The starting design, a 122-residue nanobody, sat across the helices and an adjoining strand of its target, a RelE/ParE family toxin from a type II toxin-antitoxin system of Bacteroidota. All structures and binding outcomes described here were computed, and none came from an assay.

Target sequence: MEKIFEVILSSTAIDSYEAIVEQIHARWGEKVANKFELKAFKTLEILKDKPFVFKEIDNYPNLRKGLVNKNCSFFYEVSSSQVQILFFWDNRQEPLFNE

Starting design: QVQLVESGGGMVQPGGSLRLSCAASGFTFRGKIMSWVRRAPGKGPEWVSTIFSGGGLTYYADSVKGRFTISRDNAKNTLYLQMNSLKPEDTALYYCARGAYIGTIRLELSYWGQGTQVTVSS

A model of the two together, with the target as the first chain:
Amino acid sequence: MEKIFEVILSSTAIDSYEAIVEQIHARWGEKVANKFELKAFKTLEILKDKPFVFKEIDNYPNLRKGLVNKNCSFFYEVSSSQVQILFFWDNRQEPLFNE
Amino acid sequence: QVQLVESGGGMVQPGGSLRLSCAASGFTFRGKIMSWVRRAPGKGPEWVSTIFSGGGLTYYADSVKGRFTISRDNAKNTLYLQMNSLKPEDTALYYCARGAYIGTIRLELSYWGQGTQVTVSS
Repeated sequence: MEKIFEVILSSTAIDSYEAIVEQIHARWGEKVANKFELKAFKTLEILKDKPFVFKEIDNYPNLRKGLVNKNCSFFYEVSSSQVQILFFWDNRQEPLFNE
Repeated sequence: QVQLVESGGGMVQPGGSLRLSCAASGFTFRGKIMSWVRRAPGKGPEWVSTIFSGGGLTYYADSVKGRFTISRDNAKNTLYLQMNSLKPEDTALYYCARGAYIGTIRLELSYWGQGTQVTVSS
């Protein structure tokens, strides 16, 4: 039986997520926002079983970049039994890291 | 200023129904993940249910699945909890809050109203 990880979103991660959802709702409406939220949650569910499925960021060995979709990334760290979601990022902005 | 005001509680016999409301103001309600949490006498808070910003994604504690339904009306800035088949163990002060505990996924809970009392007894 594979180890199950607890996925934790701090207030910073929640705030960044909600800001992106608000932008999606404002620009494309409720149906598109709902689809985004479903995709985001399904992606977080994968991390419960497969916390290492997304690659580490070059030059930042404890930080991983996951994708909700082509326009939205999230950044996280993995500890012994927890996945810590640090924040979500709108990829239409300038990149945070040179990858 | 953020305000959450719960209402709709009361006394009901086992098997009865109640509908709770939570009126939200002071923030953009439609963009927020919202939950119901309850506190039974002498116990700590227990997560009950969560609804995501558009209303299309909902989650329930095992103890209330099939009996309770969370919903929201973003046009009215209002969160609802329809409670059916009520049991004495549902007796508690019910709060609405921002955040969630969904299985092993944890979103930090914040902002609580005054609560609305639900009492289930014969």

Residues are numbered sequentially along each chain, not by an antibody scheme. In the binder's CDR1, R30 rested on target H25, I33 lay against target Y17, and K32 paired with target E22. CDR2 gathered around target E37, L38 and F41. In CDR3, R98 formed a salt bridge with target E18, I105 nestled among target F41, L44 and E45, and the backbone hydrogen-bonded to the target strand at V7 and L9. Each mutant carried one substitution in the binder and was compared with the current lead, the best design up to that point.

## Mutant 1: I105->E

The I105->E mutant's predicted affinity for the target decreased sharply. Isoleucine had fitted against target F41, L44 and E45, whereas the mutant could not be placed with confidence. A carboxylate was probably ill suited to a largely nonpolar patch bordered by another glutamate.

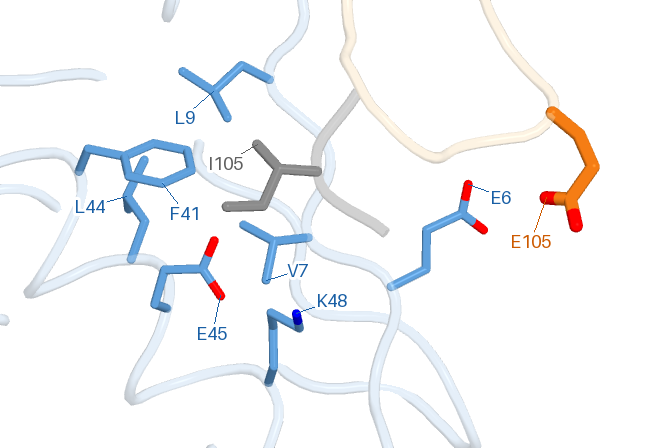
I105->E laid onto the earlier design's pose, with the old side chain in gray, the new one in orange, and target residues including F41, L44 and E45 in blue. Each close-up shows one of several predicted models, with close polar atoms joined by dashes; the text goes by what most predictions agree on, which may be fewer bonds.

## Mutant 2: E108->Y

All told, the E108->Y mutant was predicted to bind more weakly. Glutamate had only grazed target L9, S10, S11 and I14, while tyrosine settled against the two serines. The closer contact did not explain the loss, and the starting design remained the current lead.

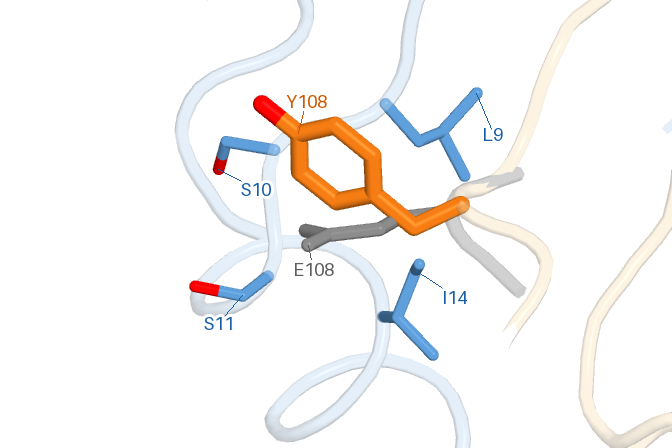
E108->Y beside target L9, S10, S11 and I14.

## Mutant 3: F52->L

F52->L was classed as affinity-enhancing in the prediction and was carried forward. Leucine touched target E37 and F41, as phenylalanine had. Elsewhere, binder R30 gained a salt bridge with target E22, binder L57 reached target E37, and binder T104 exchanged its backbone bond with target V7 for a hydrogen bond to target K48. The smaller hydrophobic side chain may have let the loops seat more comfortably.

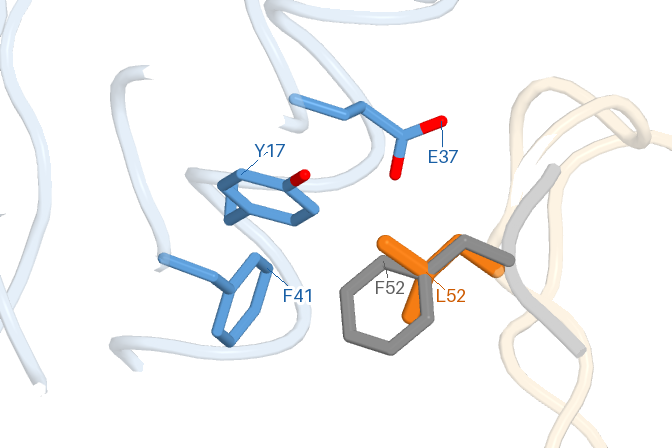
F52->L with target Y17, E37 and F41.

## Mutant 4: R106->V

With R106->V included, the binder was expected to underperform the current lead. Valine kept the backbone bonds to target V7 and L9 and lay against target E6 and I8, but could not form arginine's salt bridge with E6. Binder I105 also lost contact with target V7, and binder E108 its hydrogen bond to target Q84, so the cost could not be assigned to the salt bridge alone.

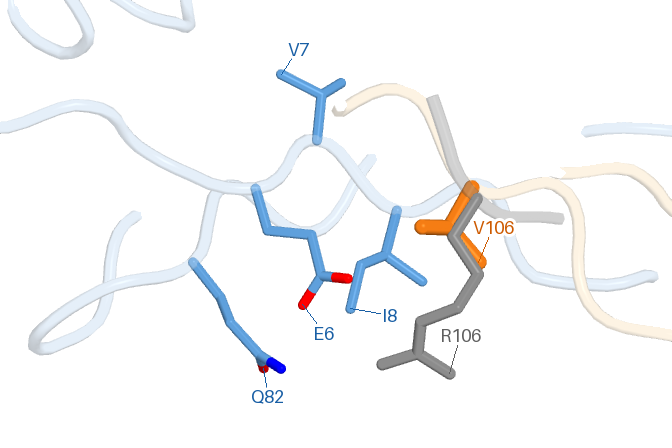
R106->V near target E6, V7, I8 and Q82.

## Mutant 5: E108->Q

With E108->Q installed, the design was modelled as an inferior binder. In the current lead, glutamate rested against target I8 and S10 and hydrogen-bonded to target Q84. Glutamine retained only the backbone bond to target L9. Since the two side chains are nearly the same size, the carboxylate itself seemed useful here.

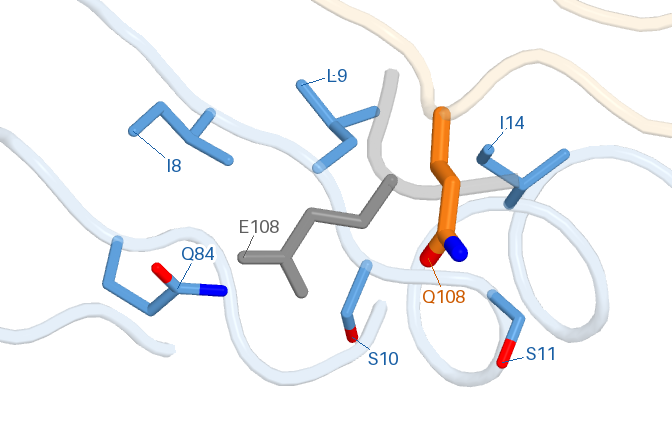
E108->Q among target I8, L9, S10 and Q84.

## Mutant 6: R106->K

No appreciable effect on affinity was expected from R106->K, and arginine stayed. Lysine preserved the backbone bonds to target V7 and L9 and the contact with target I8, but made no salt bridge with target E6. That ion pair therefore appeared dispensable, at least with a long cationic side chain in place.

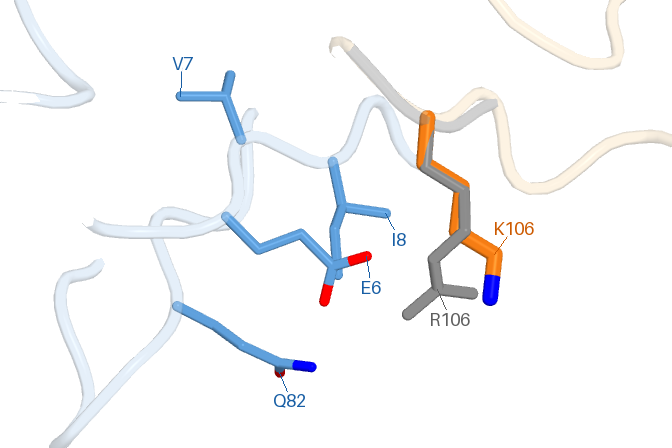
R106->K alongside target E6, V7, I8 and Q82.

## Mutant 7: L52->R

The computed affinity of the L52->R mutant fell steeply. Arginine formed salt bridges with target E30 and E37, hydrogen-bonded to target N34 and touched target V21. However, it abandoned target F41, and the backbones of binder S53 and G54 lost their bonds to target E37. The new polar contacts apparently could not repay the lost hydrophobic packing and backbone bonding.

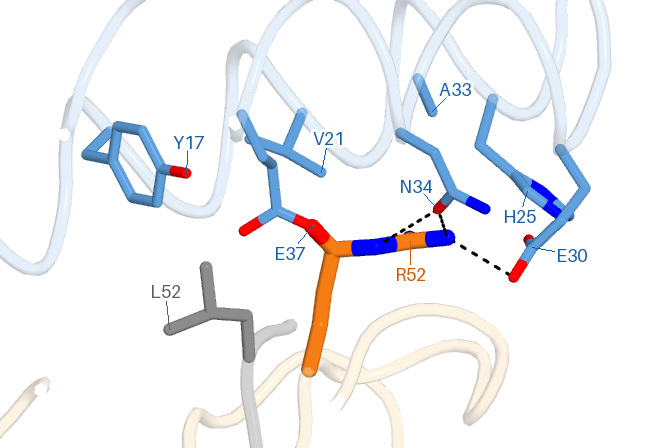
L52->R with target V21, E30, N34 and E37.

## Mutant 8: I33->W

Overall, the I33->W mutant was predicted to bind far more weakly. Tryptophan stayed against target Y17 and hydrogen-bonded to target E37, but the backbone bond to target E18 disappeared, as did the bond from binder E108 to target Q84. The bulky indole may have shifted the binder on the helices.

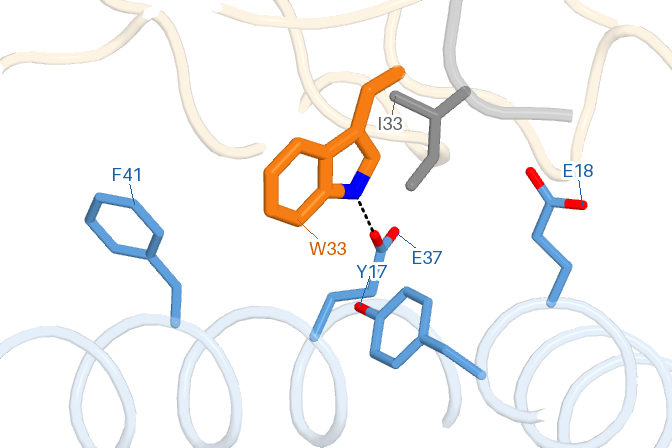
I33->W amid target Y17, E18, E37 and F41.

## Mutant 9: I102->V

The prediction classed I102->V as affinity-enhancing, and it joined F52->L in the current lead. Valine, one carbon smaller, maintained isoleucine's contact with target F41. Binder T104 gained a hydrogen bond to target E45, while binder E108 lost its bond to target Q84. A more compact branched side chain plausibly allowed this part of CDR3 to approach the helix more closely.

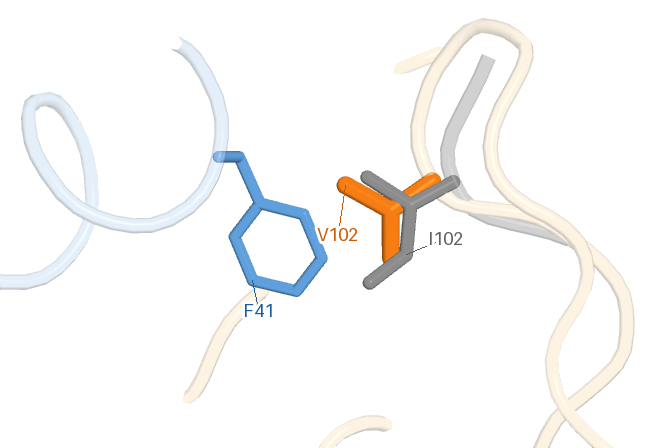
I102->V next to target F41.

## Mutant 10: R30->H

Carrying R30->H, the binder was expected to track the current lead closely, and the substitution was not retained. Arginine's salt bridge with target E22 gave way to a glancing histidine contact, suggesting that this ion pair contributed little.

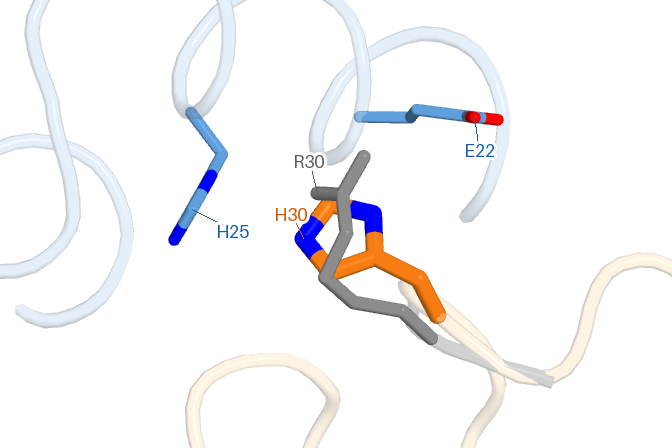
R30->H near target E22 and H25.

## Mutant 11: V102->R

With V102->R in place, the design was predicted to be a greatly inferior binder. Arginine gave up valine's contact with target F41 for a salt bridge with target E45. As at binder position 52, an ion pair seemed a poor replacement for nonpolar cover on that aromatic ring.

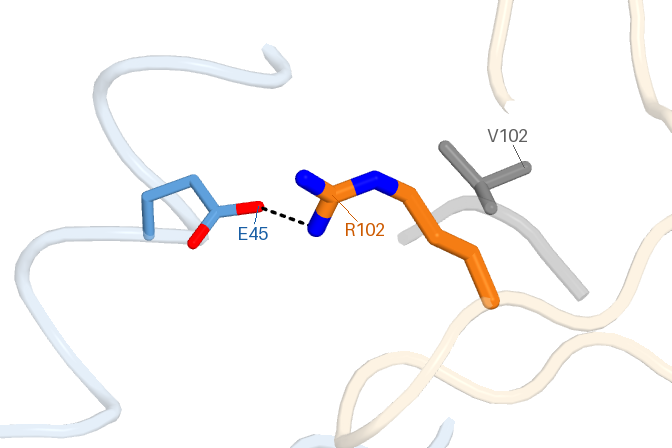
V102->R and target E45, with the old binder laid onto the new pose.

## Mutant 12: R106->V

The computed effect of R106->V on affinity, now in a design containing V102, was negligible, and arginine was kept. Valine again lost the salt bridge with target E6 while preserving the backbone bonds. This time binder E108 gained the bond to target Q84 and binder L109 met target S11, although binder T104 and L107 lost contacts with target E45 and L9, respectively. The cost of this substitution evidently depended on its background.

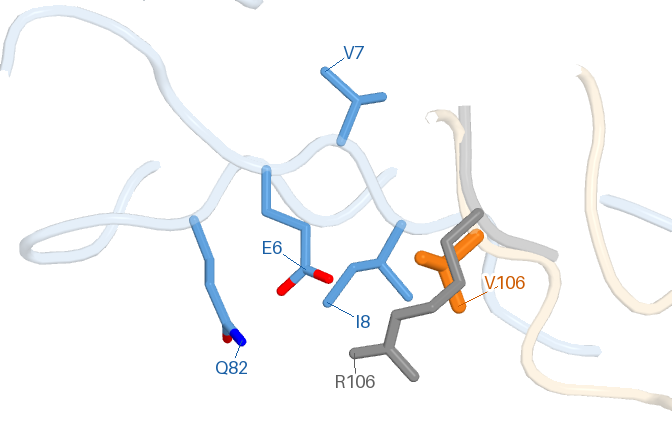
R106->V beside target E6, V7, I8 and Q82.

## Mutant 13: S53->G

The S53->G mutant's predicted affinity increased, making it the current lead. Serine had hydrogen-bonded to target E37, which glycine scarcely reached, so the contacts did not account for the gain. Glycine may have eased crowding or permitted a more relaxed turn in CDR2.

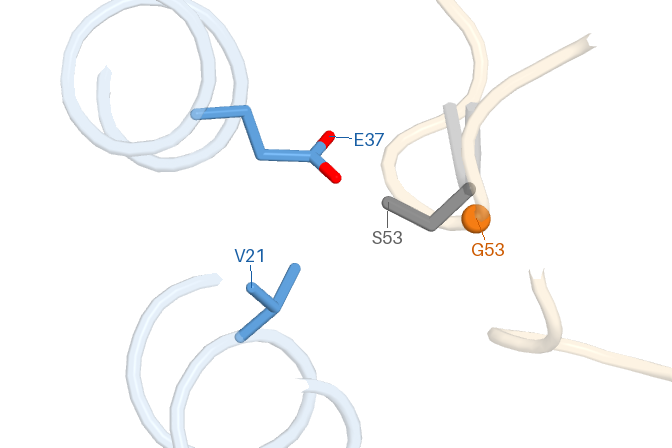
S53->G with target V21 and E37.

## Mutant 14: R106->Y

On balance, the R106->Y mutant bound more weakly in the model. Tyrosine held the backbone bonds to target V7 and L9 and still lay on target I8, but lost both packing and charge pairing with target E6. Lysine had done without those contacts too, so the neutral, rigid ring may simply have suited this strand less well.

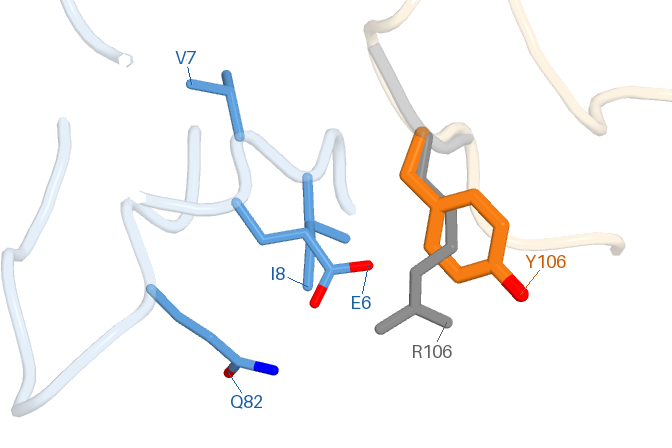
R106->Y by target E6, V7, I8 and Q82.

## Mutant 15: I105->Y

I105->Y was computed to be strongly affinity-reducing. Tyrosine kept contact with target V7, F41 and L44, reached target K48, and hydrogen-bonded to target E45. Meanwhile, binder T104 lost its bond to that glutamate, and distant binder G31 lost its backbone bond to target E22. The site probably accommodated the large ring only at the expense of the wider fit.

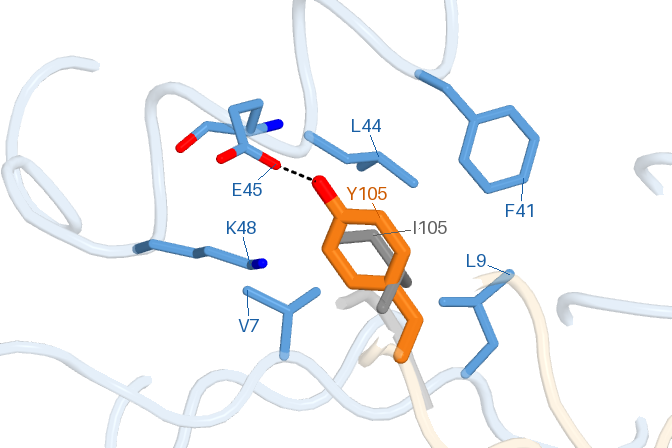
I105->Y among target V7, F41, L44, E45 and K48.

## Mutant 16: V102->M

As long as V102->M was present, the binder was predicted to fall far behind the current lead. Methionine still touched target F41, but binder G31, T104 and R106 lost contacts with target E22, E45 and E6, respectively. Hydrophobicity alone seemed insufficient at a position where the shortest side chain tried had fared best.

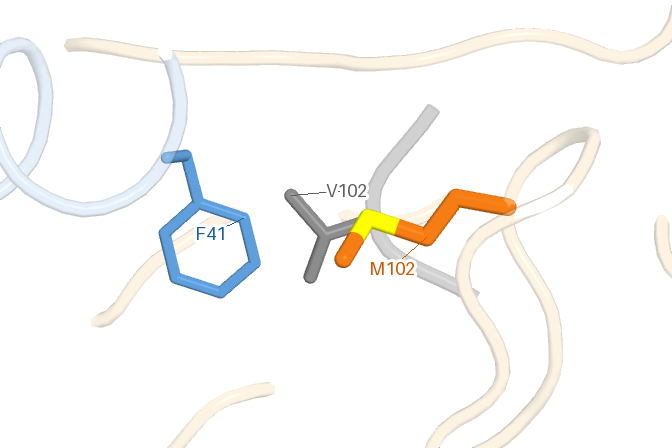
V102->M beside target F41.

## Mutant 17: S110->N

With S110->N installed, the design was modelled as an equivalent binder, and serine remained. Serine had only brushed target S11, and asparagine found no lasting partner, as befitted a peripheral position. Gains and losses of contact elsewhere appeared to balance.

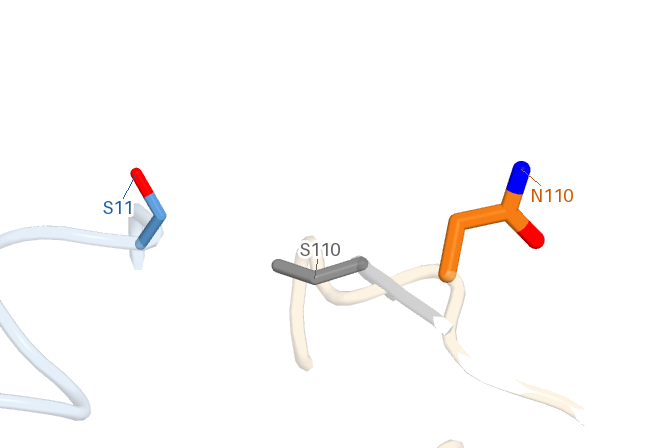
S110->N near target S11.

## Mutant 18: I33->Y

The predicted effect of I33->Y on affinity was severely detrimental. Tyrosine kept the backbone bond to target E18 but left target Y17 to lie against I14 and E18 on the same helix, while binder G31 lost its bond to target E22. Together with the tryptophan result, this suggested a space too confined for a large aromatic ring.

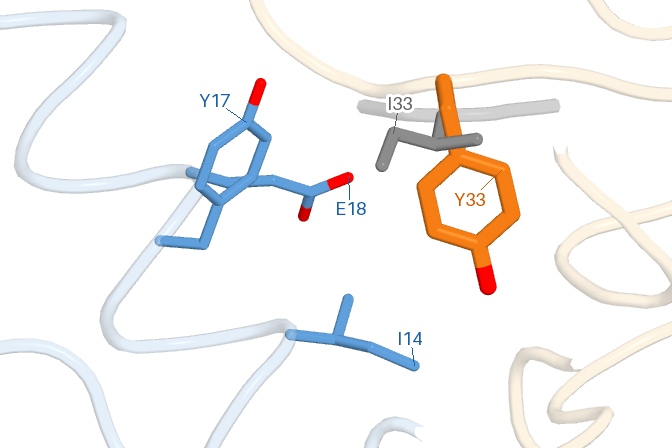
I33->Y with target I14, Y17 and E18.

## Mutant 19: T104->F

The T104->F mutant's computed affinity decreased. Threonine had hydrogen-bonded to target E45 and K48, whereas phenylalanine merely skimmed them and target V7. Neighbouring binder I105 also lost contact with target E45. The ring apparently offered too little packing to replace the polar bonds.

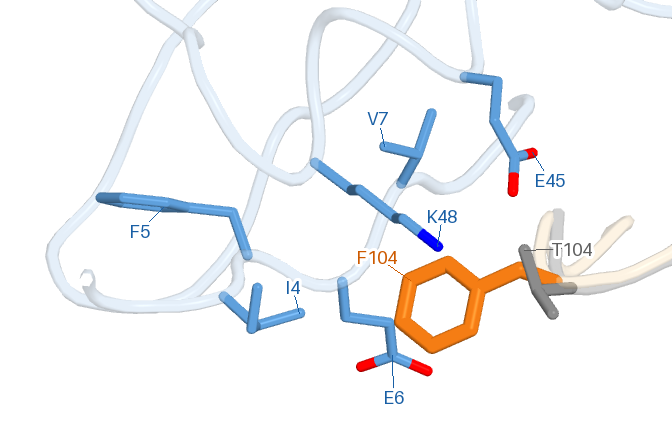
T104->F near target V7, E45 and K48.

## The final design

The best design overall was mutant 13, which carried F52->L/S53->G/I102->V. It was predicted to bind far better than the starting design, and its interface was modelled with confidence.

Final design: QVQLVESGGGMVQPGGSLRLSCAASGFTFRGKIMSWVRRAPGKGPEWVSTILGGGGLTYYADSVKGRFTISRDNAKNTLYLQMNSLKPEDTALYYCARGAYVGTIRLELSYWGQGTQVTVSS

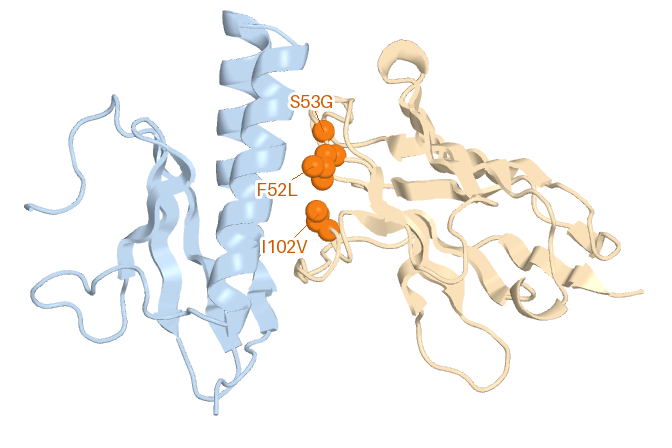
The whole final complex, with the target in pale blue, the binder in pale orange, and the side chains that differ from the start as orange spheres.

Against this target, the predictions favored compact aliphatic side chains on the hydrophobic parts of the helices: binder L52, V102 and I105 around target F41, and binder I33 against target Y17. They preferred glycine to serine at binder position 53, and a small hydrogen-bonding residue at 104, facing target E45 and K48.

Along the target strand, binder positions 106 and 108 supplied backbone pairing with target V7 and L9. Arginine or lysine served at 106, where valine was tolerated in only one background and tyrosine was disfavored, and glutamate was the best residue tried at 108. Binder positions 30 and 110 each tolerated the one substitution made. Binder R98, paired with target D15 and E18, and binder L107, against target L9 and I14, also belonged to the interface but were never varied.

The predictions argued most strongly against large aromatics at binder positions 33 and 105, a long side chain at 102, and the charges tried at 52, 102 and 105. Although the target surface was rich in glutamate, new salt bridges did not make up for lost nonpolar contact with its F41.